User: One tyrosine near the end of this target chain offers a binder both a broad aromatic ring and a polar hydroxyl. The target is an AraC effector-binding domain-containing protein from Archaea, and the binder is an 88-residue minibinder.
Target sequence: MKRGTSMNSHDIQIVKLEPMRAASVYAFGRSPEGEAWKKLVAWAKPKGLLDSINEHPIFGFNNPNPISDNSKYGYELWIKVSSEIEPYREVRIIEFRGGPYAVTRCEALGQPYMNIPATWQHLVDWCQINNHKIGYHQSMEKFITAGDNPDNLVLDLYCPIQM
Starting binder: RFSKSFLEVFRALQRGFNEELIRALKKAIKNAESEEERELLKELLESVKEGGPRVYNYLLQKIFQFHRDEYGDDDLELFIRDFFFRRR

Here is the predicted structure of the unmutated complex.
């Protein structure tokens, strides 16, 4: 089986995410990503939580995935927070348990609808070829750049695995 | 231990978050073969009634966590691949 040559083997790493406390926002619709980001920015920016993506990493995922190109689907964003951050209206608090992941970088470069699915396919195939069973804990994309500019979108994709 | 009706819940979940899922959960509760299965299914049904589509990933994780060794490999592998190939 051909492994994606643009995604050579040293670009995929096995890591273990530690437990973290996160605030969660959610949107459901035909284009939920922008709505979820709008909710996150509105709540998080006044609190200074968007000042450092390294101190407050942001993860996203479909919940649920779309069934077809025209279906409604969900998108959820988590931002890591400290213990003093409390739930507020639609913003919930999640206690993420962490776990093992295979991780690779995805540079969407203005083509996220092509590059993100292709990178997920590569990562899942890599796991199976290398005898890492897919885990059932939450799959995630970690934002390396802000998620509001598709021309400069860089993500790390986190595929859950069983150790 | 999975009843036949529990497998119908999994297949309904693959088709989306809708009334079929609720009906499958109610049927699986009725036909559960253990108290452990029944308690899980009741918890899932309650979550669906209260949470809407936001609980989809929670349901999936609980189903797989509890019964991971009892699904057929072909069905599970196909679902896993489709799950990771997002559409927008």
């Amino acid at each position: 089986m051909k492994r994606g040559t643009s995604m050579n083997s040293h670009d995929i790493q096995i890591v273990k995410l530690e437990p973290m406390r996160a605030a969660s926002v959610y949107a459901f619709g035909r284009s939920p990503e922008g709505e979820a980001w709008k909710k996150l920015v509105a709540w998080a920016k006044p609190k200074g939580l968007l000042d450092s993506i390294n101190e407050h990493p942001i993860f996203g995922f479909n919940n649920p995935n779309p069934i077809s190109d025209n279906s409604k689907y969900g998108y959820e964003l988590w931002i890591k927070v400290s213990s003093e951050i409390e739930p507020y209206r639609e913003v919930r608090i999640i206690e993420f348990r962490g776990g093992p992941y295979a991780v690779t970088r995805c540079e969407a470069l203005g083509q996220p609808y092509m590059n993100i699915p292709a990178t997920w396919q590569h990562l899942v195939d890599w796991c199976q070829i290398n005898n890492h069973k897919i885990g059932y804990h939450q799959s995630m994309e970690k934002f390396i750049t802000a998620g509001d500019n598709p021309d400069n979108l860089v993500l790390d994709l986190y595929c859950p695995i069983q150790m | 231990r999975f009843s036949k009706s529990f497998l119908e819940v999994f297949r309904a979940l693959q088709r989306g978050f809708n009334e079929e899922l609720i009906r499958a959960l109610k049927k699986a509760i009725k036909n559960a073969e253990s108290e452990e299965e029944r308690e899980l299914l009741k918890e899932l049904l309650e979550s669906v009634k209260e949470g809407g589509p936001r609980v989809y990933n929670y349901l999936l994780q609980k189903i797989f966590q509890f019964h991971r060794d009892e699904y057929g490999d072909d069905d599970l592998e196909l679902f896993i691949r489709d799950f990771f190939f997002r559409r927008r």
What surrounds that tyrosine, Y136, in the starting complex?

Model: Nothing here has been measured: the complexes and every binding effect are computed predictions. In the starting model, binder residues F64 and R68 on helix 4, and L76 and I80 on helix 5, lie against target Y136. Further along helix 4, binder P53 meets target F28, R54 reaches S24, and Y56 covers P64. On helix 5, binder F84 and F85 sit against target W120.

User: Take P53, at the start of binder helix 4. In this trial it becomes methionine, P53M. What happens?

Model: P53M is predicted to impair binding badly, so the starting design remains the parent. P53 rests against target F28, but the model gives no reliable placement for M53, so there are no new contacts to compare. Methionine is also nonpolar, so greasiness alone is apparently not enough here.

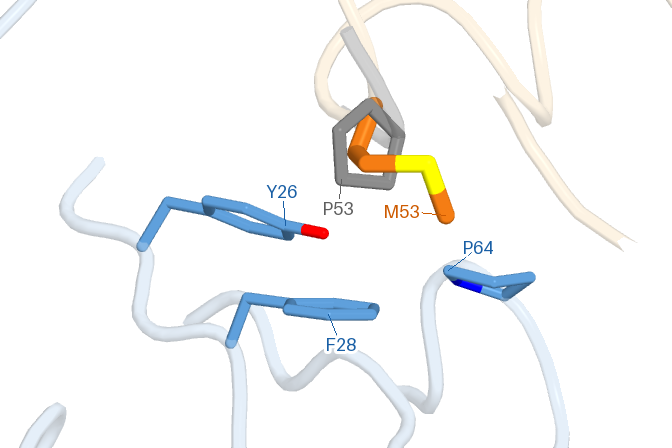
Close-up of P53M near target Y26, F28 and P64, with the old side chain in gray, the new one in orange and the target's residues in blue. The close-ups each come from a single predicted structure, whose polar contacts are dashed; the discussion ignores those that don't recur across predictions.

User: Another trial pairs two mutations: Y56K on helix 4 and E77I on helix 5. Y56 covers target P64, while E77 only grazes target Q128. How does the pair do?

Model: Predicted binding is much weaker, and the parent stays. The variant isn't confidently docked, so its contacts can't be read. Lysine does lack the aromatic ring that Y56 lays on P64, which may contribute, but this trial can't separate Y56K from E77I.

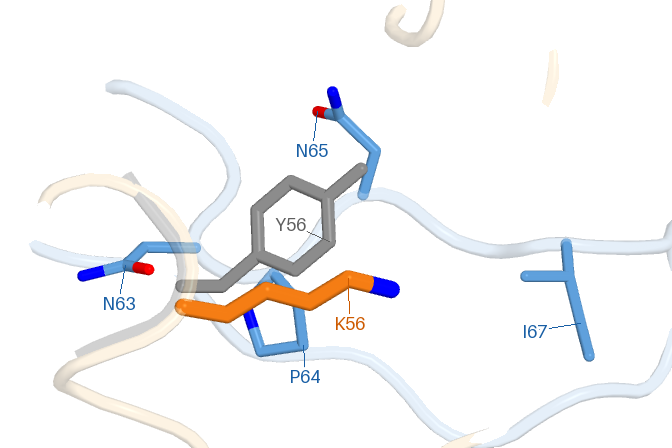
Close-up of Y56K near target N63, P64, N65 and I67.

User: Back to position 53, with a small polar side chain: P53N. What does the model say?

Model: Predicted affinity falls sharply, and the parent is unchanged. Again the model can't settle the variant on the target. Asparagine is polar where proline offers target F28 a nonpolar surface, but M53 was nonpolar and fared badly too. Proline's own compact shape may be what matters.

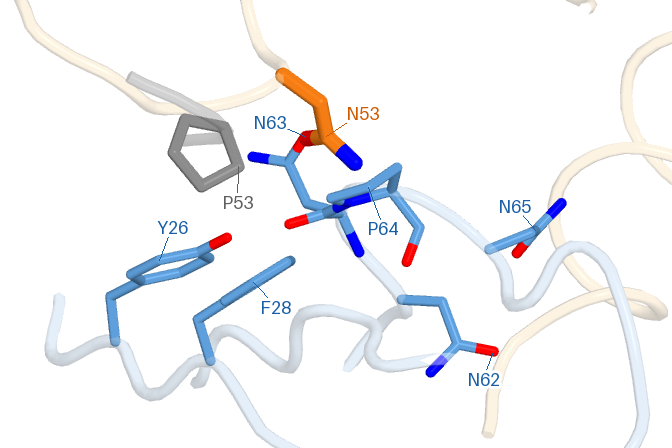
Close-up of P53N, laid onto the earlier design's pose, near target Y26, F28, N62 and N63.

User: Now R68D and E77Q together. R68 lies against target Y136 from helix 4, and E77 has only its slight touch on Q128. Does the pair help?

Model: The pair is predicted to improve binding, and both mutations carry forward into a new parent. D68 still contacts target Y136 and adds a hydrogen bond to it. Q77 now lies against target K133 and I134, and its side chain hydrogen-bonds to the backbone of I134. The new polar contacts probably help, though how much each mutation contributes is unknown.

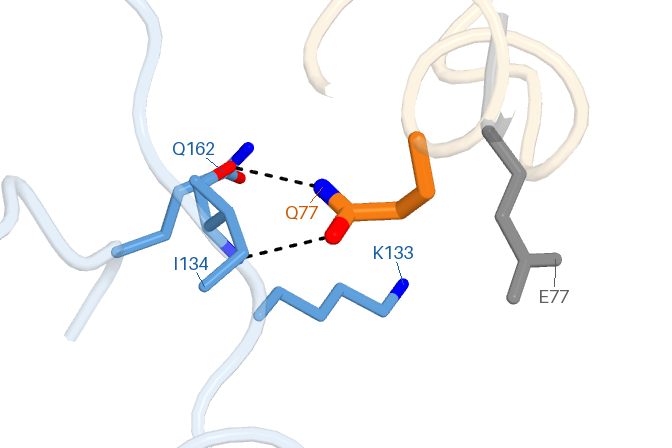
Close-up of E77Q near target K133, I134 and Q162, with the old binder laid onto the new pose.

User: Position 56 again, this time keeping the ring and dropping only the hydroxyl: Y56F. What changes?

Model: Very little: predicted binding is about the same, so Y56 stays in the parent. F56 covers target P64 just as tyrosine did. The likely reading is that the aromatic ring does the work here and the hydroxyl adds little.

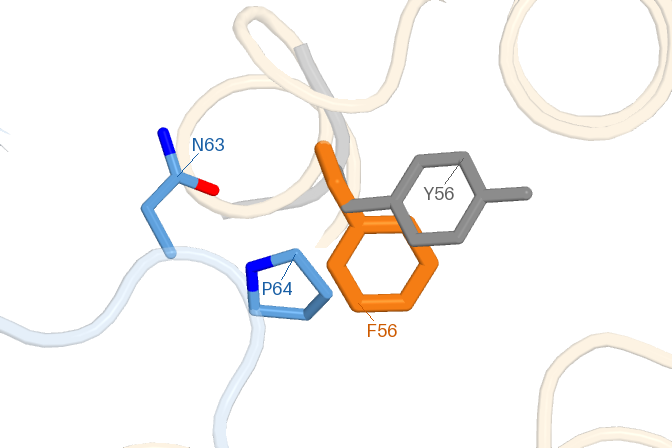
Close-up of Y56F near target N63 and P64.

User: G51, at the end of helix 3, has no steady contact with the target. What does G51D do?

Model: Predicted affinity rises, and D51 joins the parent. The new side chain forms a salt bridge with target R92, where glycine had nothing to offer. Opposite charges meeting is the natural explanation for the gain.

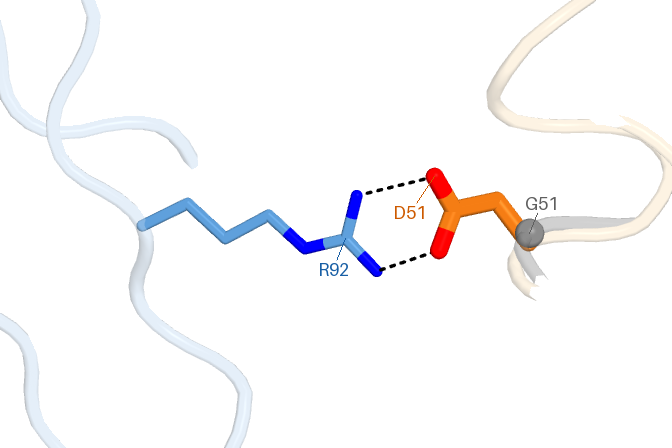
Close-up of G51D near target R92.

User: The next pair is P53L with Q65R. P53 sits on target F28, and Q65 lies against target Y136. How does this one fare?

Model: This pair is predicted to impair binding severely, and neither mutation is kept. Yet L53 still touches F28 and R65 still touches Y136, so the listed contacts don't explain the drop. Nor can the trial say which mutation is responsible.

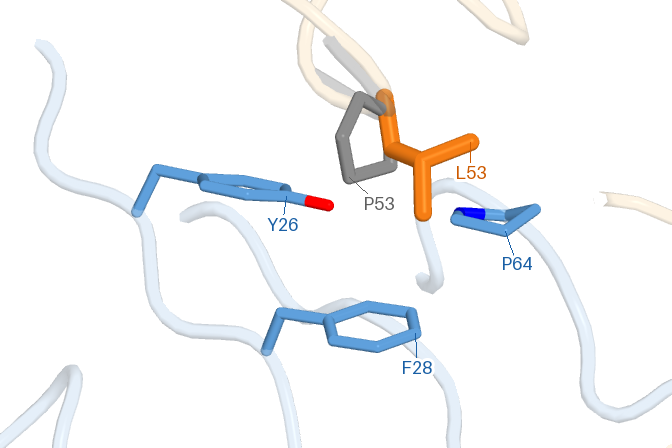
Close-up of P53L near target Y26, F28 and P64.

User: On helix 5, L76T and R81L are tried together. L76 now has only a faint contact with target Y136, whereas R81 has a salt bridge with target D125 and a hydrogen bond to Q128. What is the result?

Model: Predicted binding is stronger, and T76 and L81 both enter the parent. That is surprising from the contacts: T76 has no steady one, and L81 gives up the salt bridge and hydrogen bond for light touches on target V124, Q128 and I134. The contacts leave the gain unexplained, and the two mutations can't be credited separately.

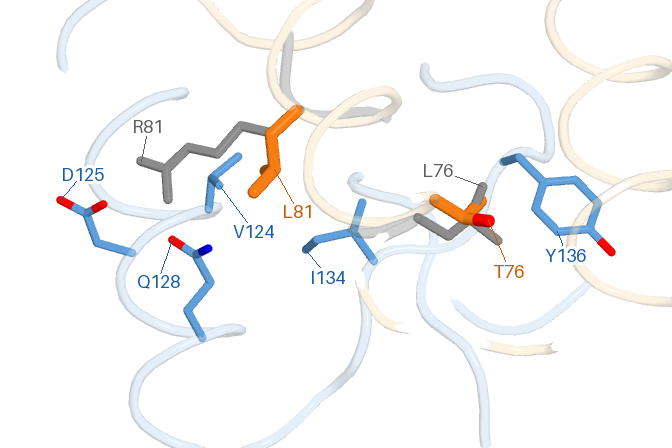
Close-up of R81L and L76T near target V124, D125, Q128, I134 and Y136.

User: E36, on helix 3, has no steady contact with the target. What about E36A?

Model: E36A is predicted to improve binding and is carried forward. A36 doesn't contact the target either. Elsewhere, the side chain of binder Q61 gains a hydrogen bond to the backbone of target Y136, but whether the mutation causes that is unclear.

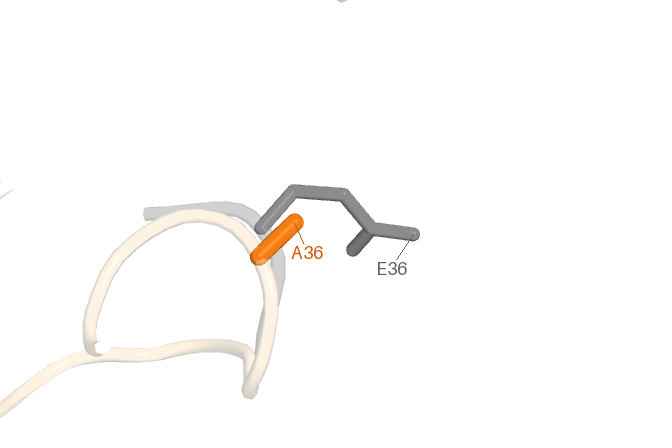
Close-up of E36A, with no target residue close enough to be drawn.

User: P53L now gets a trial alone. In this parent, P53 touches target F28 and its backbone hydrogen-bonds to target Y26. Does leucine serve?

Model: Predicted affinity falls, though less drastically than in the earlier trials at this position, and P53 stays. L53 keeps its contact with F28 but loses the backbone hydrogen bond to Y26. Methionine, asparagine and leucine have now all done worse, which suggests that this spot favors proline itself over any general nonpolar character.

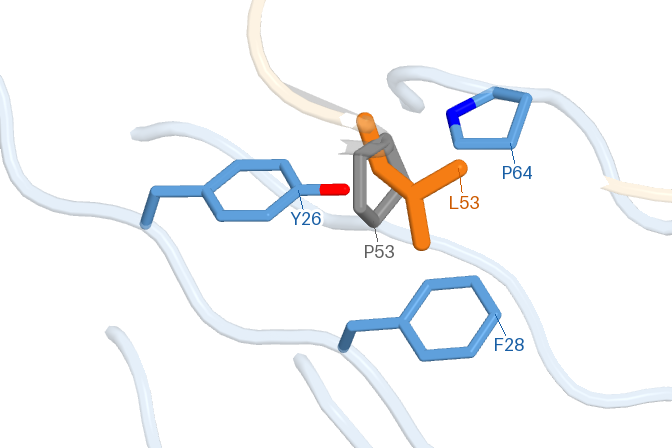
Close-up of P53L in the later parent, near target Y26, F28 and P64.

User: Q65 lies against target Y136. What if it becomes nonpolar and smaller, as in Q65V?

Model: Predicted binding is far weaker, so Q65 is retained. V65 still touches Y136, but the hydrogen bond from Q61 to the backbone of Y136 disappears, as does I80's contact with target G135. Losing glutamine's polarity beside the tyrosine may be part of the cause.

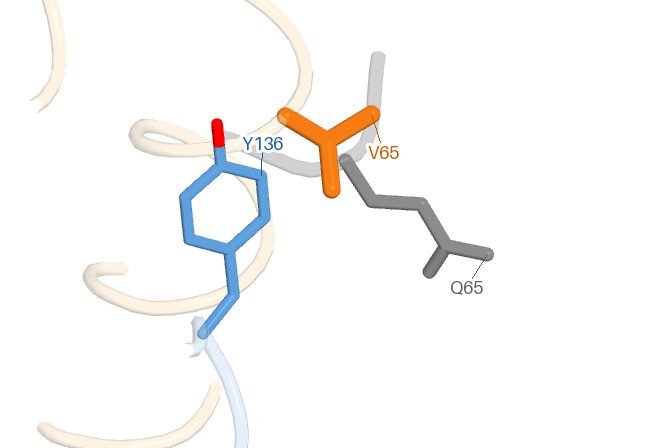
Close-up of Q65V near target Y136.

User: Next come D51T and R87E in one trial. D51 holds the salt bridge with target R92, and R87, in the tail after helix 5, just brushes target P66. What follows?

Model: Predicted affinity drops steeply, and the parent keeps D51 and R87. T51 has no charge to pair with R92 and makes only slight contact with it. E87 has little more than grazing contact with N65 and P66. Loss of the salt bridge is a likely contributor, but R87E may share the blame.

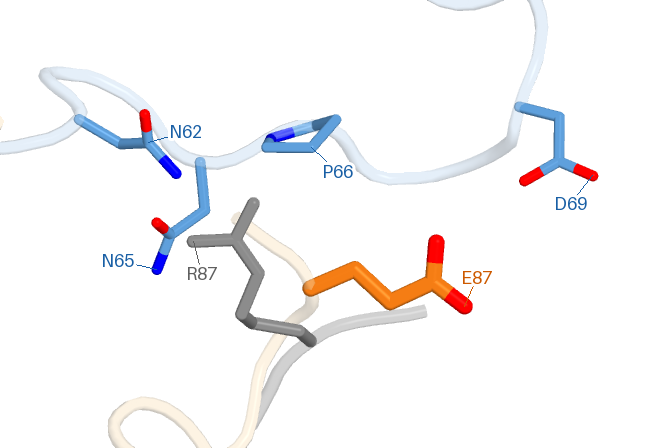
Close-up of R87E near target N62, N65, P66 and D69.

User: R54, on helix 4, bonds to target S24 and to the backbone of E90, even with the like-charged R92 nearby. Is another positive side chain, R54K, enough?

Model: No: R54K is predicted to impair binding strongly, and arginine stays. K54 keeps its contact with Y26 and its backbone hydrogen bond to N63, but the side-chain hydrogen bonds to S24 and E90 are gone. Positive charge alone seems insufficient; arginine's larger hydrogen-bonding group probably matters.

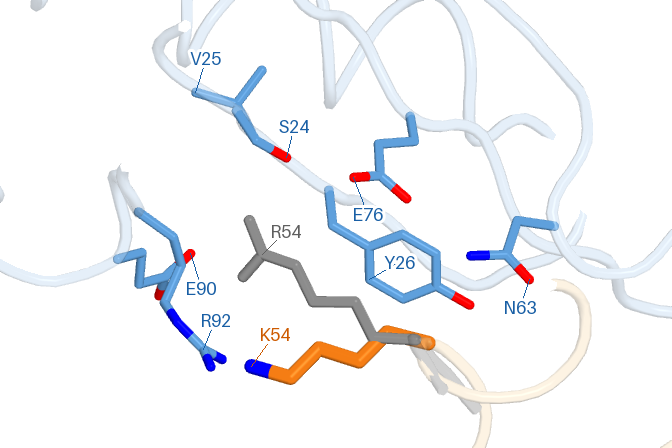
Close-up of R54K near target S24, Y26, N63, E90 and R92.

User: F84, on helix 5, now lies against target Y136, and its backbone hydrogen-bonds to N65. What does F84L do?

Model: Predicted binding hardly changes, so F84 is kept. L84 still covers Y136, although the backbone hydrogen bonds from positions 83 and 84 to N65 are lost. A nonpolar side chain may be enough here, aromatic or not.

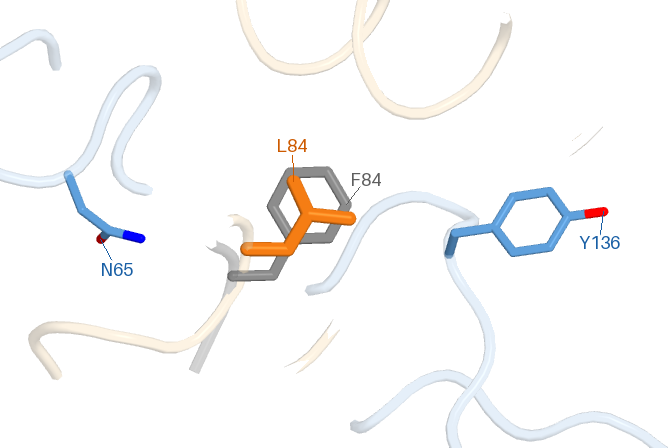
Close-up of F84L near target N65 and Y136.

User: And L81I, where leucine has only light contact with target V124, Q128 and I134?

Model: The two are predicted to bind about equally well, and L81 remains in the parent. I81 sits more firmly against I134, with no clear benefit. The side chains are similar in size and both nonpolar, which fits the result.

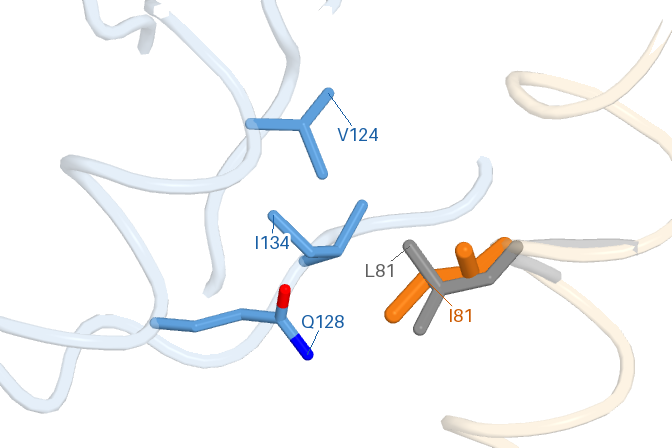
Close-up of L81I near target V124, Q128 and I134.

User: Which design is the overall best, then?

Model: It is the parent that emerged from the E36A trial, carrying E36A, G51D, R68D, L76T, E77Q and R81L. Its predicted binding is much stronger than the starting design's, and its interface is modelled with confidence.
Final binder: RFSKSFLEVFRALQRGFNEELIRALKKAIKNAESEAERELLKELLESVKEDGPRVYNYLLQKIFQFHDDEYGDDDTQLFILDFFFRRR

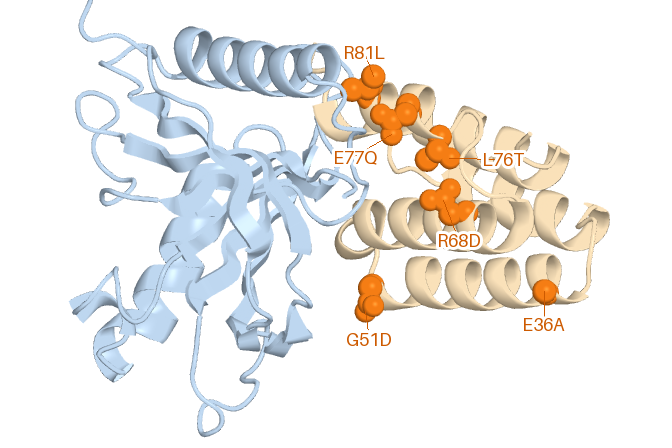
The whole final complex, with the target in pale blue, the binder in pale orange and the side chains that differ from the start as orange spheres.

User: What does this target want from a binder?

Model: The predictions favor a helix 4 that begins with P53 against target F28; all three replacements tried there did worse. Beside it, R54 should stay arginine, to bond with S24 and E90, and an acid at 51 suits target R92. Position 56 needs an aromatic ring over P64, with or without the hydroxyl.

Around target Y136, the predictions favor mixed chemistry: F64, I80 and F84 give nonpolar cover, while Q61, Q65 and D68 add polarity. Valine at 65 looks harmful; arginine there failed only alongside P53L, so its own effect is unknown. Q77 suits the K133 and I134 edge, though its gain came together with D68. At 81, leucine and isoleucine look interchangeable, and the old salt bridge to D125 appears dispensable, with the caveat that R81L arrived with L76T.

N57, which bonds to N62, N63 and Q138, and F85, which reaches W120 and P160, also carry the modelled interface, but no trial tested them. What to avoid, on these predictions, is replacing P53, trading R54 for lysine, or making Q65 nonpolar. Removing the acid at 51 or the ring at 56 also looks risky, though each of those losses was tried only alongside another mutation.